# Nanobody variants against chloroplast initiation factor IF-1

The target was chloroplast translation initiation factor IF-1 from Cupressales. Its site combined strands bearing aliphatic side chains with neighbouring loops and a lysine-rich N-terminus.

Target sequence: MNKKNYIIVEGLVTEAFPNGMFTVHLDNGEDVLTCISGKIRYKSIRILRGDRVKVELTPYDLRKGRIIFRCPPKSINGYDDDADVIF

Starting nanobody (VHH): EVQLVESGGGLVQPGRSLTLSCAASGFTFSTATLGWYRQAPGKQRELVAAIDRRMGVTADSVKGRFTISRDNAKNSIYLQMNSLRPEDTALYYCARFEKDSYGNEFEYWGQGTQVTVSS

Predicted complex (target, then binder):
């Protein structure tokens, strides 16, 4: 109970639902249903379709997860619109 | 009754590949969720891959380098480790994850197989 049994994976947000849930298309090709973590909510980080995110999965149900980090957009020169990322 | 036996560990040079195997018995394999932990000296145990009956996932820390797979006919899972780095040096454990109808969560693991990545 005290030890974390999480696996952290990366994917693309493909759907945002009115109830605060998101579909994330993982880099392995599978879709998972996610909610945001308390840290994301506390920092007022907005998750939108098209964002790359890190998702925390439990091995007891790999089809549901929790978004814990919004990945910065890839940029070689820094002229892209800035994302709300955690530095 | 539940048995998980890891094999395939060894000493390899950086940049090389290694395949770990885990033979399982004592439970219904085809619907089980299994995975791979690793633990390096002085570090916390890390779940690097998991696979249920439909899909496998790998942790972002090993993304693009490790692949998990299962063979239900052989009651086995595998971890393909490519582009190995010294940081991958660890004792690798096969694990089984079970949730009963009351929601209780159970975890079983084997004795581990050592992977050492060194020049």
């Amino acid at each position: 109970m005290n030890k974390k049994n999480y696996i952290i994976v990366e994917g693309l947000v493909t759907e945002a639902f009115p109830n605060g849930m998101f579909t994330v298309h993982l880099d392995n090709g599978e879709d998972v249903l996610t909610c945001i973590s308390g840290k994301i909510r506390y920092k007022s980080i907005r998750i939108l379709r098209g964002d790359r995110v890190k998702v925390e999965l439990t091995p007891y149900d790999l089809r549901k997860g929790r978004i814990i980090f919004r990945c910065p957009p890839k940029s070689i020169n820094g002229y892209d619109d800035d994302a709300d990322v955690i530095f | 009754e539940v048995q998980l036996v890891e094999s395939g560990g060894g000493l390899v040079q950086p940049g090389r590949s290694l395949t770990l195997s885990c033979a399982a018995s004592g439970f219904t394999f085809s619907t089980a969720t299994l995975g791979w932990y690793r633990q390096a000296p002085g570090k916390q145990r890390e779940l690097v891959a998991a696979i249920d009956r439909r899909m496998g996932v790998t942790a972002d820390s090993v993304k693009g380098r490790f692949t998990i797979s299962r063979d239900n006919a052989k009651n086995s899972i595998y971890l393909q480790m490519n582009s190995l780095r010294p940081e991958d040096t660890a004792l690798y454990y096969c694990a089984r994850f079970e949730k009963d109808s009351y929601g209780n969560e159970f975890e079983y693991w084997g004795q581990g197989t050592q992977v050492t990545v060194s020049s």

Residues are numbered sequentially along each chain, not by an antibody scheme. All structures, and the effect of every replacement, were computed rather than measured. Each round modified the parent, meaning the best design up to that point.

## Round 1: I51E/V57Y

In CDR2, Ile51 grazed target Leu62, while Val57 rested on target Ile7, Val9 and Leu57. Predicted binding became far weaker, and no reliable pose emerged. Tyrosine may have crowded the patch, or glutamate may have disturbed the loop.

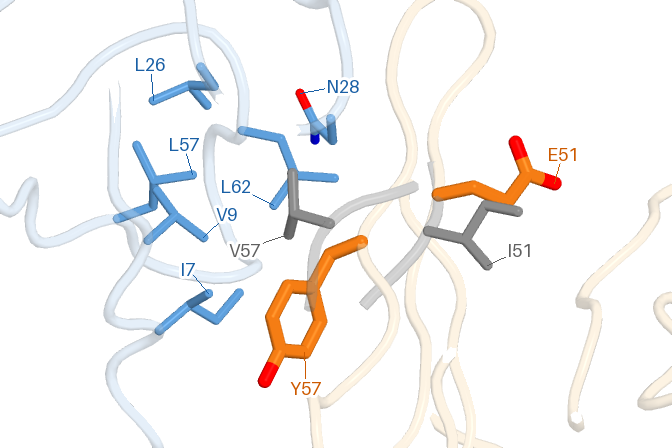
I51E/V57Y near target Ile7, Val9 and Leu62, with old side chains gray, new ones orange and target residues blue. Only one of the repeated predictions is pictured each time, with dashes for its possible hydrogen bonds; the text counts only contacts that most of the models share.

## Round 2: A59W

Ala59 in CDR2 lay against target Ile7. The variant underperformed in silico. Tryptophan kept that contact and hydrogen-bonded to the backbone of target Tyr6, but binder Asp60 lost its backbone bond to target Ile8, suggesting that the ring displaced its neighbours.

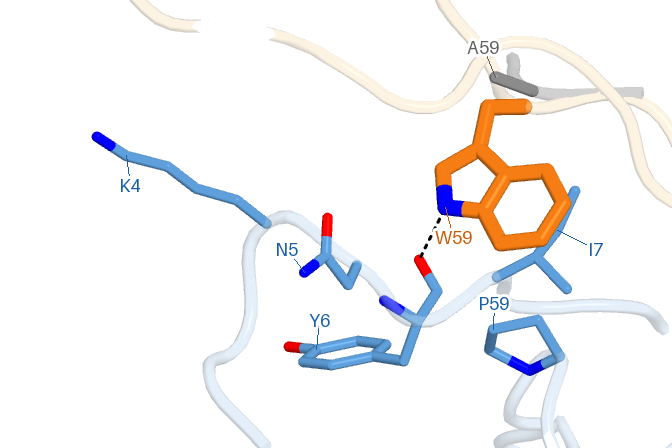
A59W beside target Tyr6 and Ile7, with the old binder laid onto the new pose.

## Round 3: T58I/E107D

Thr58 in CDR2 skimmed target Ile7, Ile8 and Val9, and Glu107 in CDR3 hydrogen-bonded to target Asn5. The modelled interaction was essentially unchanged, so the parent stayed. Isoleucine remained peripheral, while aspartate bonded to target Tyr60 instead, perhaps an even trade.

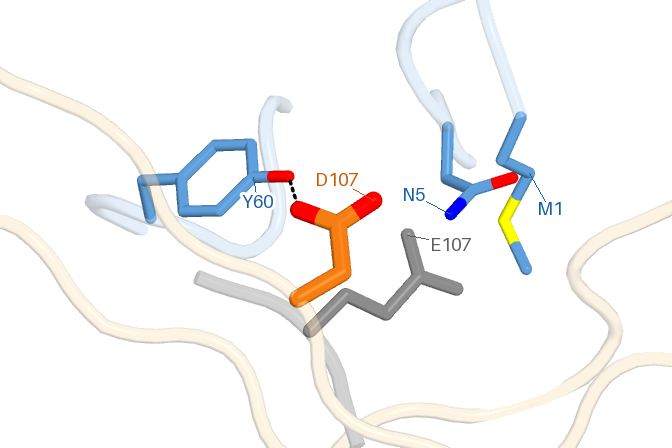
E107D with target Asn5 and Tyr60.

## Round 4: G56S/V57W

Binder Gly56 made a backbone hydrogen bond to target Asn28, and Val57 covered the patch around target Ile7. Predicted binding weakened. Without a dependable pose, the cause was unclear, though excess bulk or lost glycine flexibility was plausible.

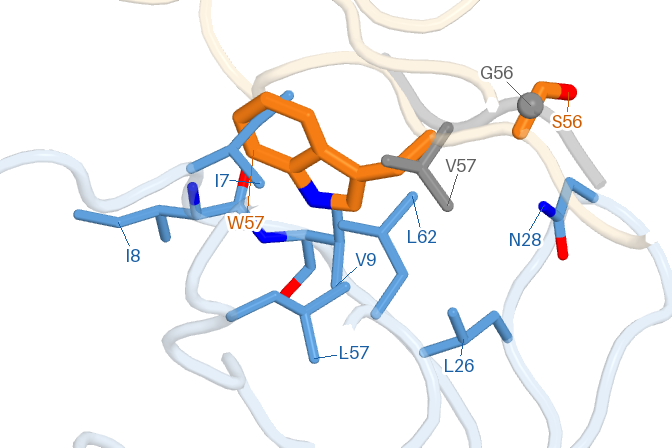
G56S/V57W laid onto the parent's pose, near target Ile7, Val9 and Asn28.

## Round 5: D52Y

Asp52 in CDR2 sat against target Leu62. This replacement underperformed the parent in silico. Tyrosine hardly reached the leucine, so the larger ring apparently fitted the space less well.

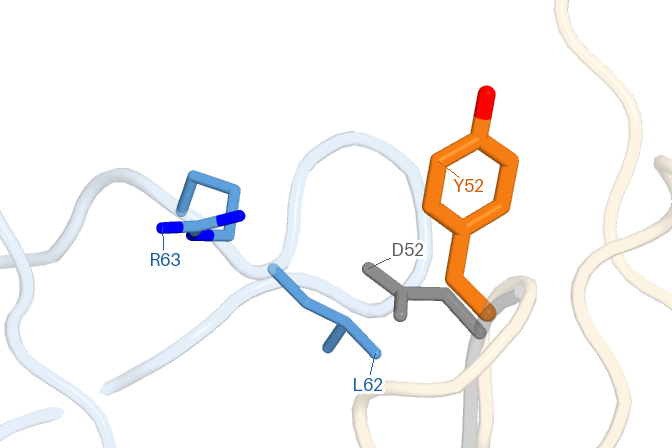
D52Y beside target Leu62 and Arg63.

## Round 6: R54T

Arg54 in CDR2 held its positive charge near target Arg63. The modelled interaction grew stronger, and R54T was carried forward. Threonine hydrogen-bonded to that arginine, which also gained a salt bridge with binder Asp52. Exchanging repulsion for polar pairing probably explained the gain.

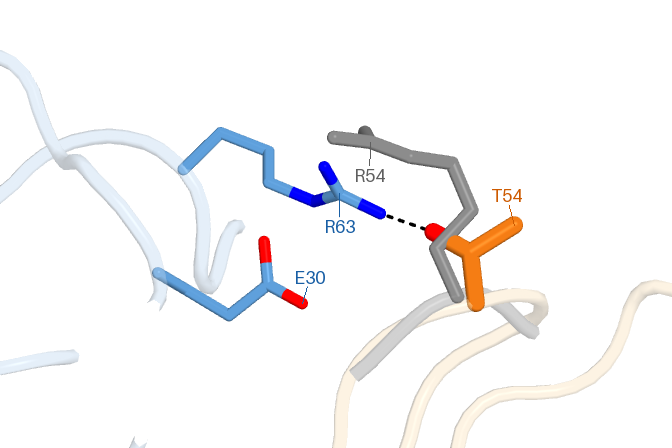
R54T with target Glu30 and Arg63.

## Round 7: F106I

Phe106 in CDR3 hydrogen-bonded through its backbone to target Tyr60. Predicted binding held level, and the parent was retained. Isoleucine preserved the bond, as might be expected of a main-chain contact.

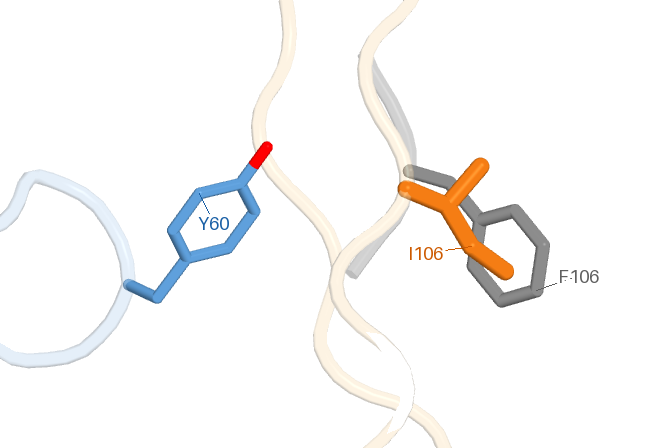
F106I beside target Tyr60.

## Round 8: A50F/E105Y

Ala50 in CDR2 touched target Leu62, and Glu105 in CDR3 touched target Tyr60. The modelled interaction got weaker. Tyrosine kept the latter contact, and phenylalanine spread across target Ile7, Leu57, Thr58, Pro59 and Leu62. However, binder Asp60 lost its bonds to target Ile8 and Lys54, so the added bulk may have shifted the nanobody.

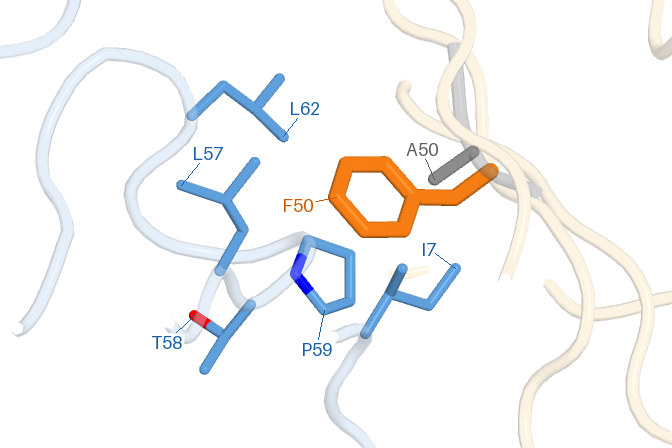
A50F among target Ile7, Leu57, Pro59 and Leu62.

## Round 9: T33R/T58Y

Thr33 in CDR1 only brushed target Pro59 and Leu62, as binder Thr58 did the strand around target Ile8. The pair outperformed the parent in silico and was kept. Arginine lay against target Tyr60 and hydrogen-bonded to its backbone, while the new tyrosine stayed marginal. Binder Glu107 also engaged target Tyr60. A better grip on that loop may have helped, but neither replacement was tested alone.

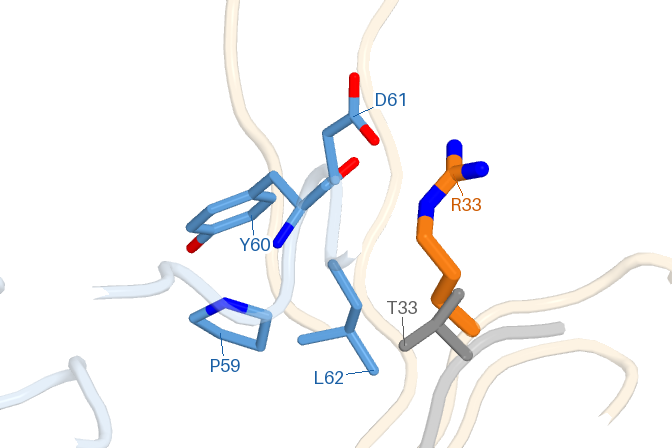
T33R with target Pro59, Tyr60 and Leu62.

## Round 10: A50M/D52W

Binder Ala50 and Asp52 both met target Leu62, and the aspartate paired with target Arg63. Predicted binding was much weaker, with no trustworthy pose. The replacements removed the salt-bridging charge and probably overfilled the space around the leucine.

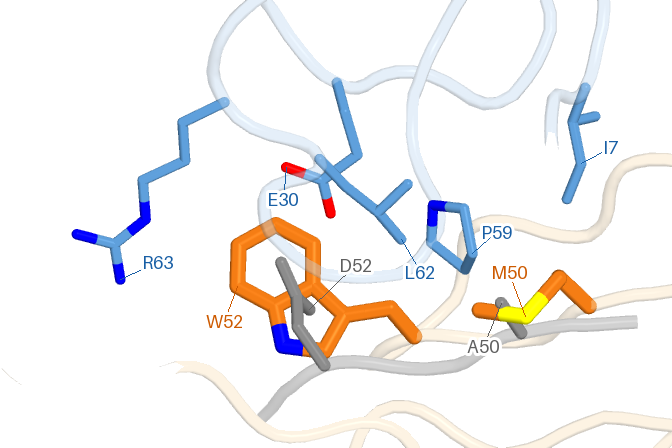
A50M/D52W near target Leu62 and Arg63.

## Round 11: M55T

Met55 in CDR2 nestled among target Asn28, Glu30, Leu62 and Arg63. The variant underperformed badly in silico and could not be placed reliably. Short, branched threonine presumably could not span the space that methionine filled.

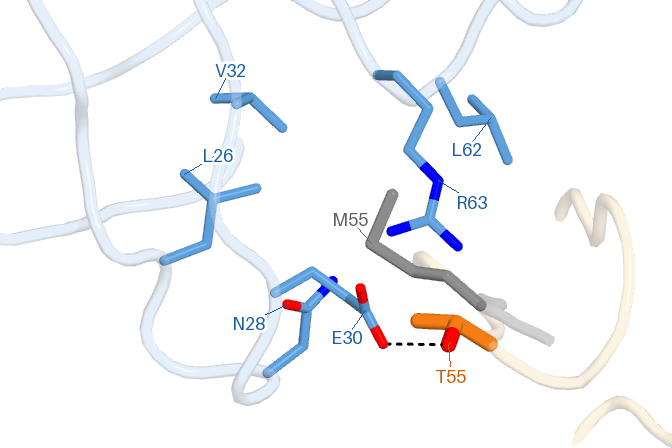
M55T among target Asn28, Glu30, Leu62 and Arg63.

## Round 12: M55D/E98H

Binder Met55 reached between target Glu30 and Leu62, whereas Glu98 in CDR3 scarcely met target Tyr60. The modelled interaction weakened sharply, leaving the pose uncertain. Aspartate may have sacrificed packing and repelled the target glutamate, although histidine's share could not be separated.

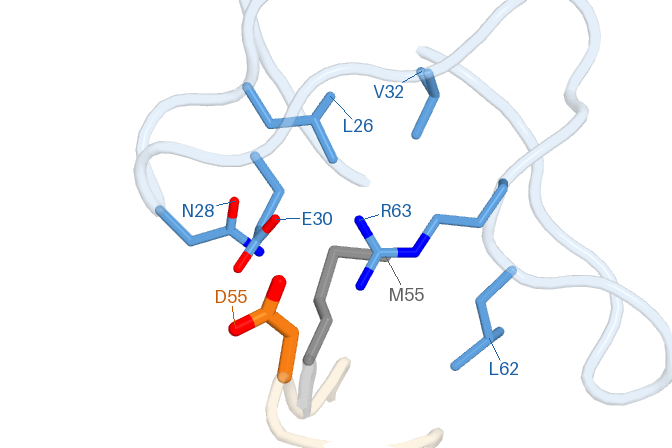
M55D laid onto the parent's pose, near target Glu30, Leu62 and Arg63.

## Round 13: F106I

In this parent, binder Phe106 made only glancing contact with target Tyr60. The variant performed about equally in silico and was not kept. Isoleucine was just as peripheral, suggesting that this side chain mattered little.

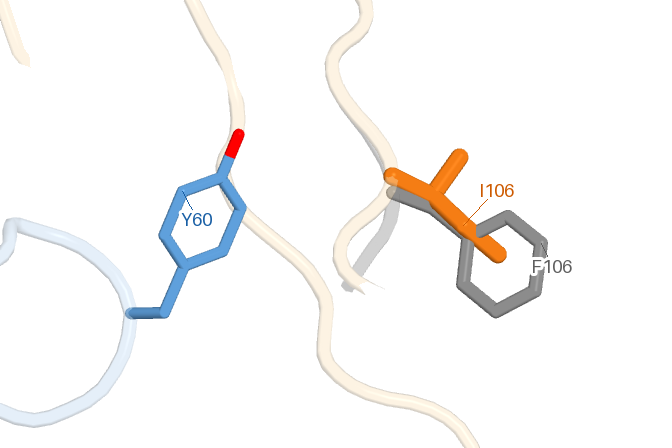
F106I near target Tyr60.

## Round 14: R33W/D52W

Binder Arg33 bonded to the backbone of target Tyr60, and Asp52 engaged target Leu62 and Arg63. With both replaced, predicted binding was far weaker. No pose was convincing, perhaps because two bulky rings had supplanted well-matched polar groups.

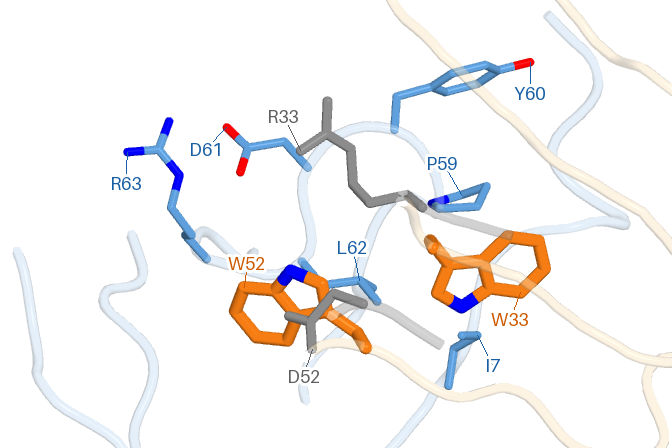
R33W/D52W with target Tyr60, Leu62 and Arg63.

## Round 15: R33W

Here only binder Arg33, the partner of target Tyr60, was replaced. The modelled interaction became much weaker, and the pose was unresolved. This tryptophan was thus enough for a large loss, possibly because its rigid ring fitted poorly against the target loop.

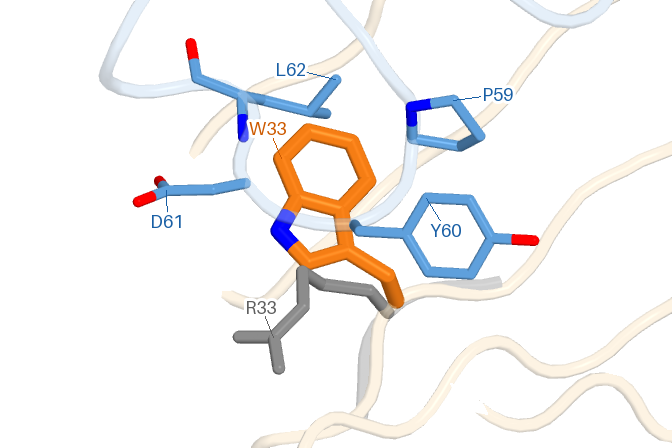
R33W laid onto the parent's pose, beside target Pro59 and Tyr60.

## Round 16: R33T/F97Y

Binder Arg33 contacted target Tyr60, and Phe97 in CDR3 leaned on target Pro59 and Tyr60. Predicted binding strengthened, making this the new parent. The restored threonine settled against target Pro59 and Leu62, and tyrosine kept phenylalanine's contacts. Framework Arg45 and Leu47 gained backbone hydrogen bonds with target Lys4. The benefit may have come from this wider seating, and could not be assigned to either replacement.

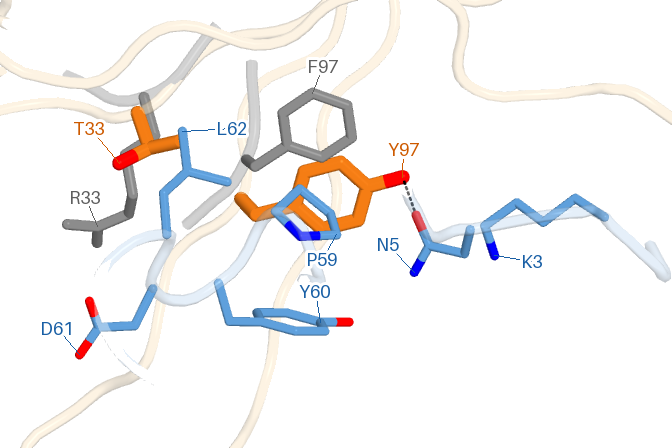
R33T/F97Y with target Pro59, Tyr60 and Leu62.

## Round 17: M55R

Binder Met55 still lay among target Asn28, Glu30, Leu62 and Arg63. In silico, the variant underperformed by a wide margin and gave no credible pose. Arginine had the length, but its charge probably suited neither the target's leucine nor its arginine.

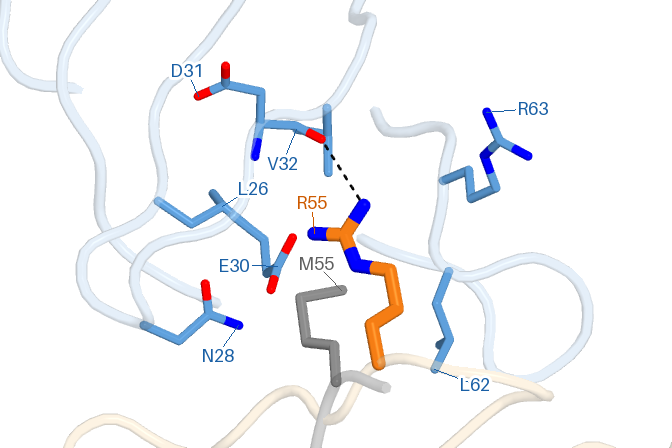
M55R among target Glu30, Leu62 and Arg63.

## Round 18: T54D/Y58L

Binder Thr54 hydrogen-bonded to target Arg63, while Tyr58 lightly touched target Ile7 and Ile8. Much weaker predicted binding followed. Aspartate formed a salt bridge with that arginine but sat near target Glu30, and binder Arg53 now approached target Arg63. These like-charge pairs may have outweighed the bridge. Leucine made little contact, though its role was not isolated.

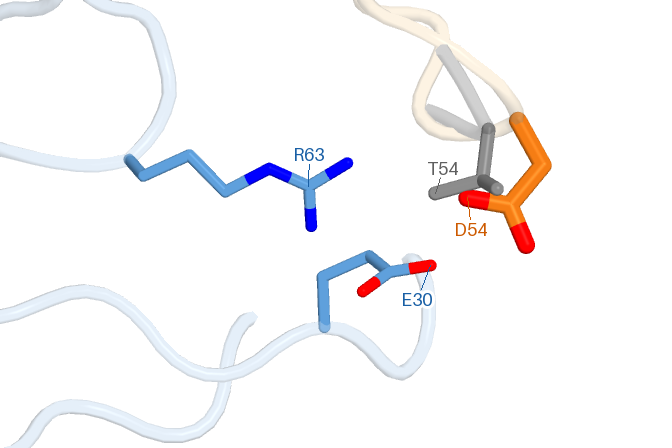
T54D with target Glu30 and Arg63.

## Round 19: V57T/Y58T

Binder Val57 pressed on target Ile7, Val9 and Leu62, with Tyr58 at the fringe of the interface. The modelled interaction got far weaker. Binder Thr57 hydrogen-bonded to target Asn28 in place of that packing, and Thr58 stayed marginal. A polar bond was probably poor compensation for hydrophobic contact, although losing tyrosine may also have mattered.

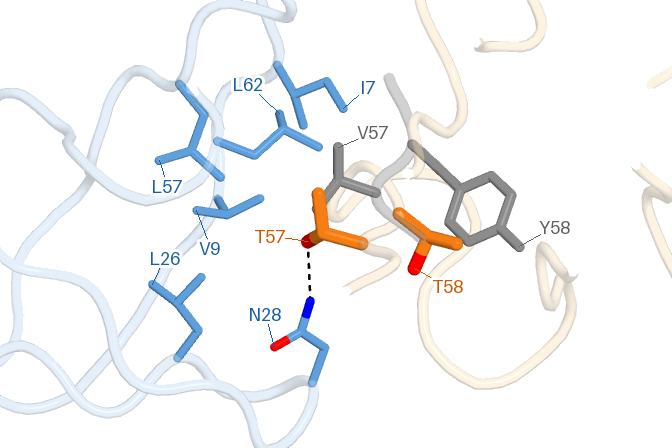
V57T/Y58T near target Ile7, Val9 and Asn28.

## R54T/T58Y/F97Y

The best design came from round 16 and differed from the start by R54T/T58Y/F97Y. Its predicted binding was far stronger than the start's, and its interface was modelled with confidence.

Final sequence: EVQLVESGGGLVQPGRSLTLSCAASGFTFSTATLGWYRQAPGKQRELVAAIDRTMGVYADSVKGRFTISRDNAKNSIYLQMNSLRPEDTALYYCARYEKDSYGNEFEYWGQGTQVTVSS

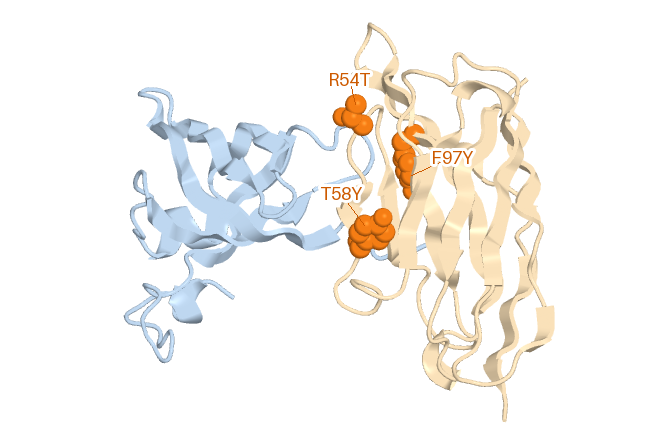
The whole final complex, with the target pale blue, the binder pale orange and R54T/T58Y/F97Y as orange spheres.

## What the predictions favored

The predictions favored closely fitted hydrophobic side chains in CDR2: flexible Met55 between target Glu30 and Leu62, compact Val57 on target Ile7 and Val9, and small Ala50 beside target Leu62. Target Arg63 was best served by binder Asp52 together with neutral, hydrogen-bonding Thr54.

Binder Thr33 and aromatic Tyr97 covered the loop around target Pro59, while framework backbone held the target's N-terminus. Binder Tyr58 and Tyr97 belonged to the best combination, but their separate contributions remained unknown. Binder position 106 accepted either phenylalanine or isoleucine.

In the binder, the predictions disfavored shortening or charging position 55, arginine at 54, tryptophan at 33 or 59, and a large ring at 52. Paired replacements also argued, less directly, against bulk at 50, aspartate at 54, and aromatic or polar residues at 57. Extra local contact did not pay when neighbouring bonds were lost.